Student: The target is the ribosomal processing cysteine protease Prp from Acidaminococcus.

Target sequence: MIAVDIYYNRHGRIRRYRVSGHAEYNPEGFDEVCYAVSLNTQVAANGLNEVLHRKVDYSIDQEDGSLAVRLVDEPDAKTDAVLKTMVCGLRHLQKTYSQDYLMIKEHRR

Starting minibinder: SSERFRRALEILAGAINALKAIARAEGSEAFVRFLERLLEEVEIHRDDPRGARRGFERVNAEFQREQQ

Co-folded model of the target and the binder:
Amino acid sequence: MIAVDIYYNRHGRIRRYRVSGHAEYNPEGFDEVCYAVSLNTQVAANGLNEVLHRKVDYSIDQEDGSLAVRLVDEPDAKTDAVLKTMVCGLRHLQKTYSQDYLMIKEHRR
Amino acid sequence: SSERFRRALEILAGAINALKAIARAEGSEAFVRFLERLLEEVEIHRDDPRGARRGFERVNAEFQREQQ
């Protein structure tokens, strides 16, 4: 299973997300679910940094290889448009492959 | 299955097109070209998962070089 954790601020805008685990959709070969999730989340992070020129804190957990992406400054309407587009894509991927392979967790406040 | 993979690529193409619209509004020509290259890789590899991974890796590496 791959998990994407989405963290909202008090105004309902996305401030941070984390991608962890492995989908294990095809454990012996190319895992298309892991690939689709990684691309969706990488393109979003590039949008924040390269398009909107926002400071983004990237980190990789040394023990489990999870990726964390956090806006350094307060989210706004433009950053939220990018990140909500990412979440929309992830929800469609979850519908396509089921919750057995991709779980999306939302954390408010 | 190739049906689920084609659906996954359609989802990715939708997200890329939405971000491309944002990039155009911000005047980010280089990022628009990067996203257009990614869309081309989606079309080329709709039935080829291994080719899709290699294509995306190549386009991403090219973009990173261009930003240096």

Tutor: All structures and outcomes here are model predictions, so experiments might show something different.

Student: The first step is E26D+S28I. Binder E26 touches the target's V51 and L52 and forms a salt bridge with its K78, while binder S28, in a loop, meets V51. Is the variant a worse binder?

Tutor: Yes, it is predicted to bind worse, and its placement is uncertain. Shorter aspartate may struggle to reach K78, though either mutation could be responsible.

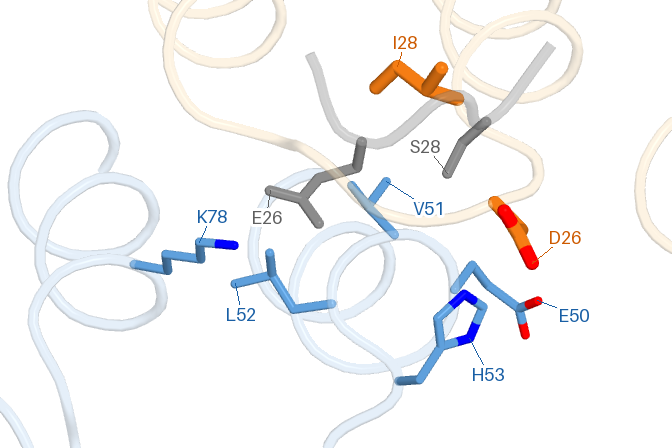
E26D+S28I overlaid on the earlier pose near target V51 and K78, with old side chains gray, new ones orange and target residues blue. Only one of the repeated predictions is pictured each time, with dashes for its possible hydrogen bonds; a bond that most other predictions lack is treated as absent in the text.

Student: How does I22L+E26D affect the bound state? I22, in the binder's first helix, rests against target A81 and V82.

Tutor: It is predicted to be destabilised, with no reliable pose. Both variants containing E26D decline, which casts suspicion on it without isolating it.

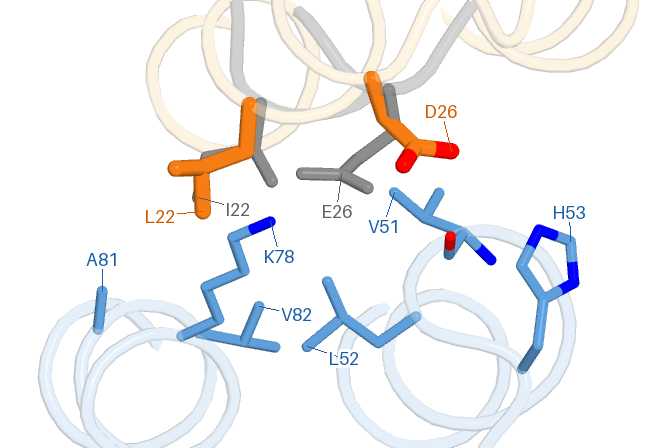
I22L+E26D near target K78, A81 and V82.

Student: How would you rate S28D alone, at that contact with target V51?

Tutor: Most likely harmful to predicted binding, so the starting design stays. The pose is unclear, but a negative charge may sit poorly beside the target's nonpolar V51 and acidic E50.

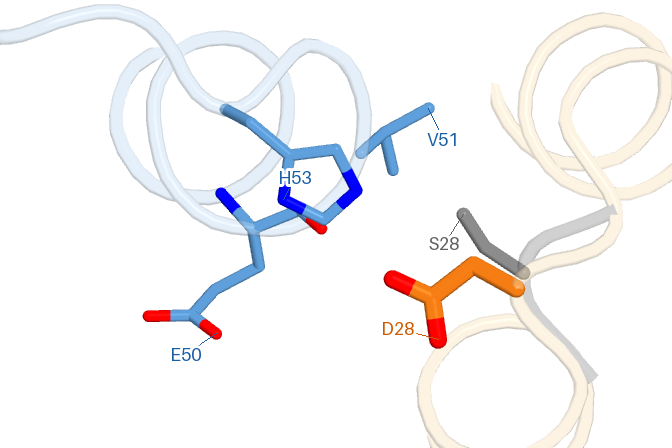
S28D beside target E50 and V51.

Student: I16, in the binder's first helix, has no steady target contact. Would I16L bind better or worse?

Tutor: Far better, the predictions say, making it the running best. L16 reaches the target's V43. Leucine branches farther from the backbone and suits helices well, which probably helps it fit this hydrophobic surface.

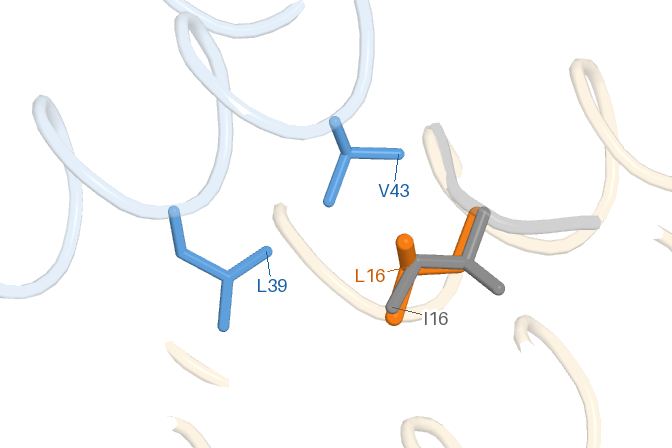
I16L with target L39 and V43.

Student: With L16 in place, binder S28 still meets target V51. Does S28D hold on as well as the running best?

Tutor: No, its predicted hold is far weaker, with no dependable pose. Aspartate seems unwelcome here in either background.

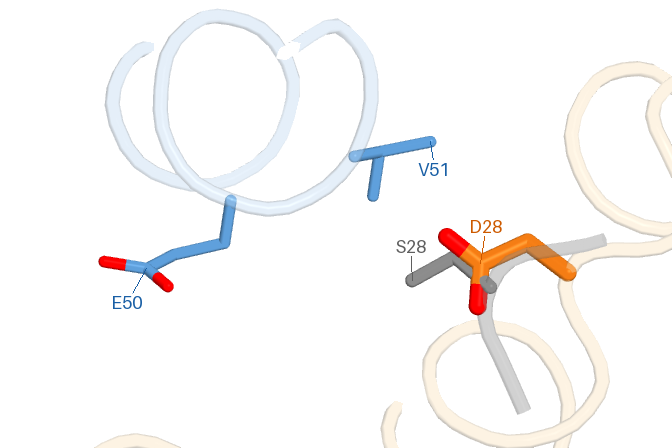
S28D near target E50 and V51.

Student: F31, in the binder's second helix, covers target N46, G47 and V51. Should we expect F31H to improve things?

Tutor: No, expect a large decline and an unresolved pose. Glycine leaves room for a broad nonpolar ring, and smaller, more polar histidine probably fills it poorly.

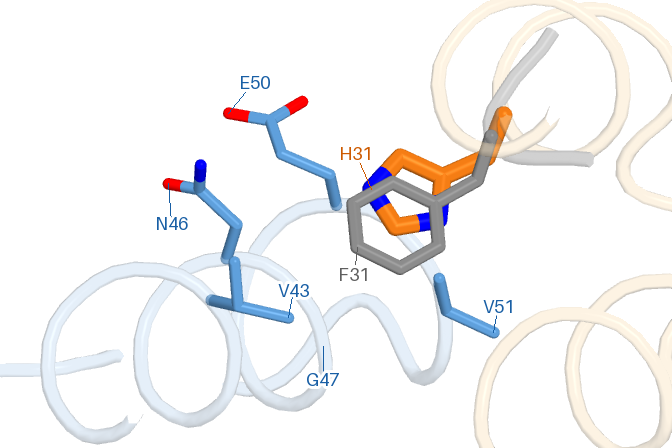
F31H with target N46, G47 and V51.

Student: Binder L38 grazes target V43, and F56, in the binder's third helix, lies against target Y35 and L39. Is L38R+F56L a worse binder?

Tutor: Yes, far worse in the prediction, with no trustworthy placement. Arginine may disturb the helical core, or leucine may cover less of Y35; this step cannot separate them.

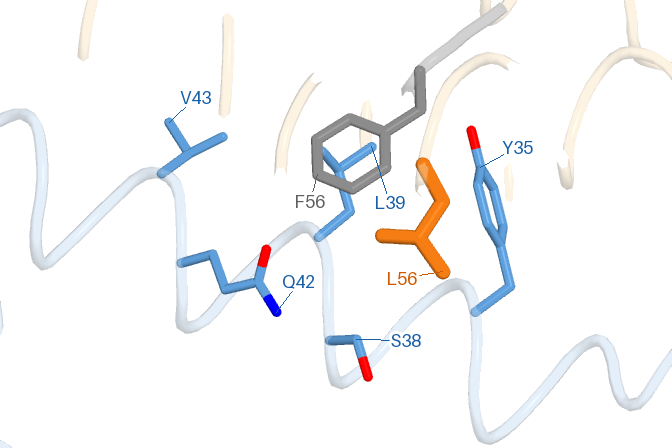
F56L near target Y35 and L39.

Student: What does F5D+S28D do to the bound state? Binder F5 touches target E32 and Y35, and S28 touches V51.

Tutor: It is predicted to be strongly destabilised, leaving the pose uncertain. Aspartate beside E32 could be repelled, but S28D is already damaging alone.

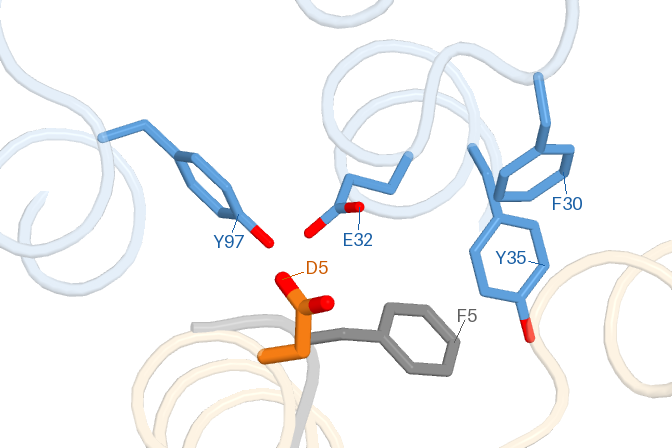
F5D overlaid on the earlier pose near target E32 and Y35.

Student: How would you rate F5Y, at the same contact with target E32 and Y35?

Tutor: Very harmful, according to the predictions. It adds only a hydroxyl, which may be hard to accommodate, but without a reliable pose the contacts cannot explain the drop.

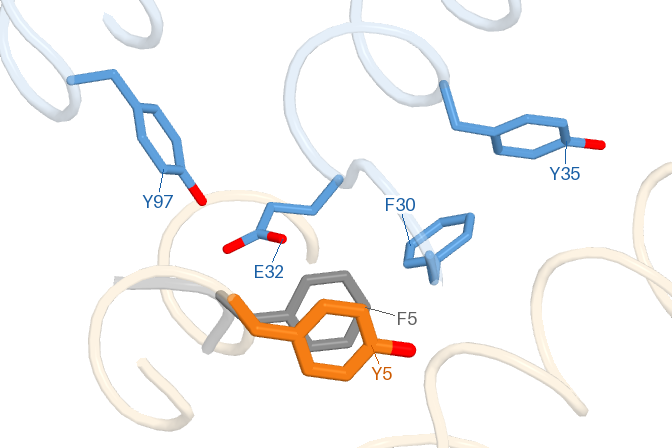
F5Y near target E32 and Y35.

Student: Would F5M+R7N bind better or worse? It replaces that same ring along with binder R7, which leans on target T96.

Tutor: Far worse is the prediction, again without a settled pose. Every F5 replacement tried accompanies a decline, suggesting that phenylalanine's shape matters, although R7N may contribute here.

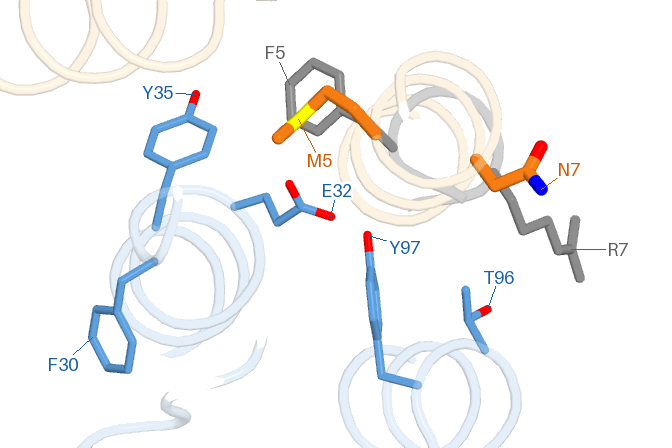
F5M+R7N near target E32, Y35 and T96.

Student: Binder R4 hydrogen-bonds to target Y25 and touches Y97, with a backbone hydrogen bond there too. Binder A15 only brushes target N40 and T85. Does R4K+A15V hold on as well?

Tutor: Yes, and it is predicted to hold far better, becoming the running best. K4 loses the Y25 bond, keeps both Y97 interactions and touches T96. V15 lightly contacts N40, T85 and G89, perhaps filling spare room. This step alone cannot divide the credit.

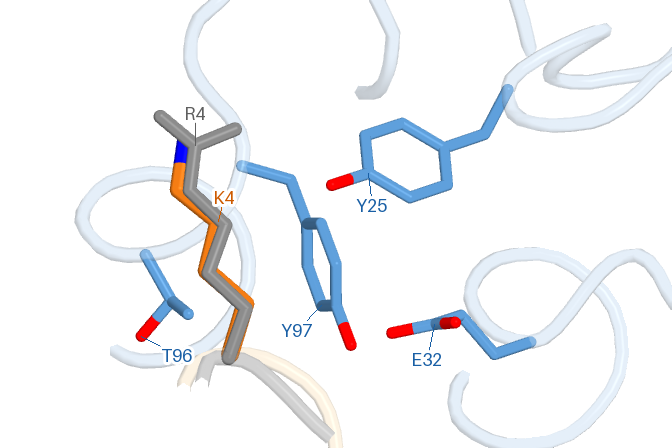
R4K among target Y25, T96 and Y97.

Student: Should we expect improvement from K4R, reversing the mutation beside target T96 and Y97?

Tutor: No, expect no meaningful change, so K4 stays. Arginine keeps those contacts and adds a hydrogen bond to T96's backbone. Either long, basic residue seems adequate, which points to A15V as the source of the previous gain.

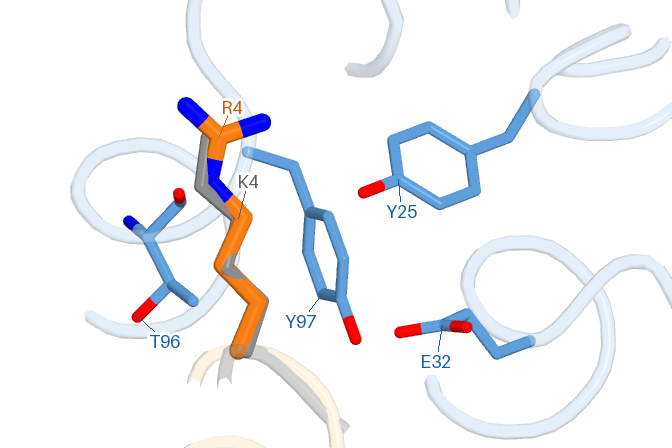
K4R beside target T96 and Y97.

Student: Binder A8 sits against target Y97. Is A8S a worse binder?

Tutor: Yes, it is predicted to bind worse. Serine still touches Y97, but despite gains elsewhere, binder F5 and A52 lose contact with target Y35, and L12 with target A36. A hydroxyl probably suits this nonpolar contact, and the helix, less well than alanine does.

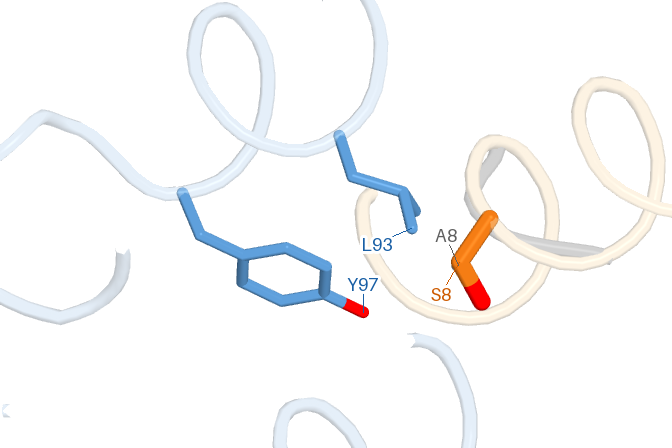
A8S beside target L93 and Y97.

Student: How does V15T affect the bound state, given valine's light contacts with target N40, T85 and G89?

Tutor: It is strongly destabilised in the model, even though T15 hydrogen-bonds to N40. Binder F5 and A52 also stop nestling against target Y35, although A52 gains a backbone bond to it. Threonine has nearly valine's shape, so the likely cost is burying a polar group.

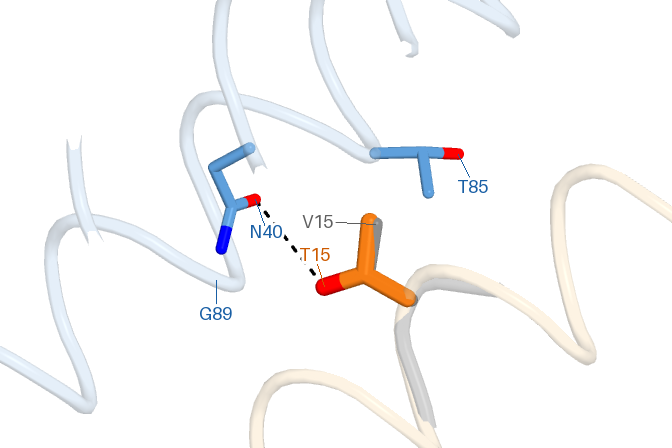
V15T among target N40, T85 and G89.

Student: How would you rate L16I+I22R? Binder L16 contacts target L39 and V43, and I22 contacts A81 and V82.

Tutor: Very harmful to predicted binding. I16 merely grazes L39, R22 only skims the patch around K78 and V82, and binder A23 and R50 lose target V51 and F30, respectively. Undoing I16L plausibly explains much of this, though arginine near K78 may add repulsion.

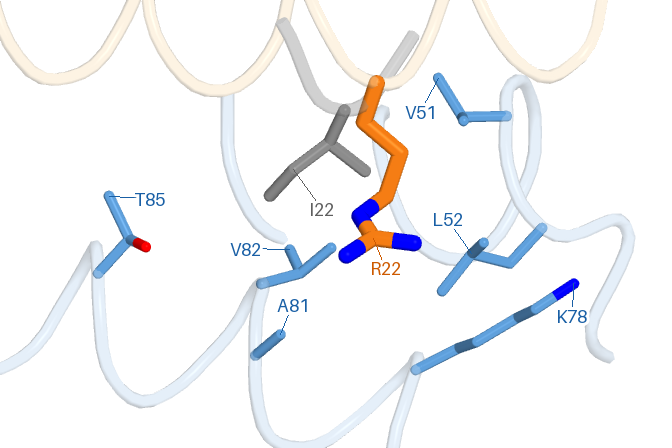
I22R near target K78, A81 and V82.

Student: Binder L12 lies against target A36, L39 and N40. Would L12N bind better or worse?

Tutor: Better, by prediction, so it is carried forward. N12 keeps the A36 and L39 contacts and hydrogen-bonds to N40, while binder L9 gains contact with target Y35. The amide probably gives N40 a polar partner without sacrificing much packing.

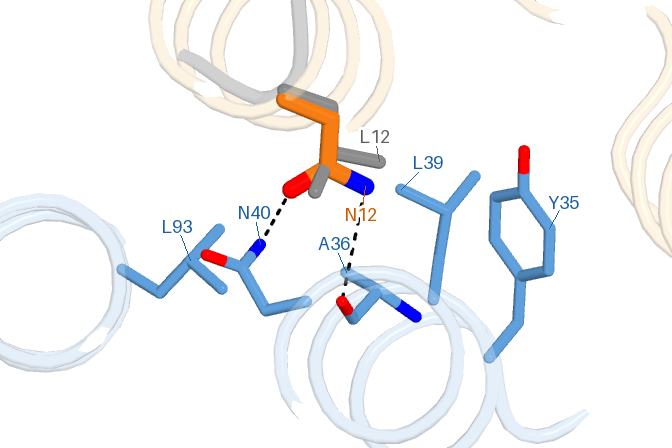
L12N with target A36, L39 and N40.

Student: Which design is best overall?

Tutor: The one carrying R4K+L12N+A15V+I16L, which has a confidently modelled interface and is predicted to bind far better than the start.

Final sequence: SSEKFRRALEINAGVLNALKAIARAEGSEAFVRFLERLLEEVEIHRDDPRGARRGFERVNAEFQREQQ

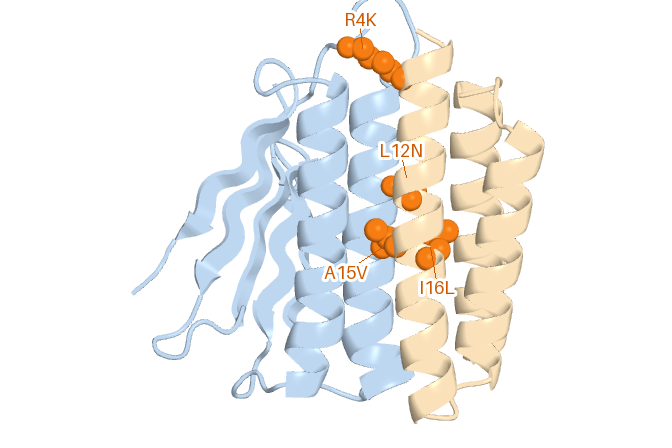
The final complex, with the target pale blue, the binder pale orange and side chains that differ from the start as orange spheres.

Student: What does this target want from a binder?

Tutor: The predictions favor a closely fitting, largely nonpolar face on the binder's first helix: A8 against target Y97, V15 beside N40, and L16 against L39 and V43. Binder position 12 benefits from an amide that pairs with N40, while position 4 accepts lysine or arginine.

They also favor keeping phenylalanine at binder position 5, by target E32 and Y35, and at 31, over G47. Binder I22, E26 with its salt bridge to target K78, and F56 seem worth retaining, though they are only tested in combinations.

The mutations to avoid are aspartate at binder position 28, histidine at 31, isoleucine at 16, and added hydroxyls at 5, 8 or 15. A new hydrogen bond is not enough: both N12 and T15 bond to target N40, yet only N12 improves predicted binding.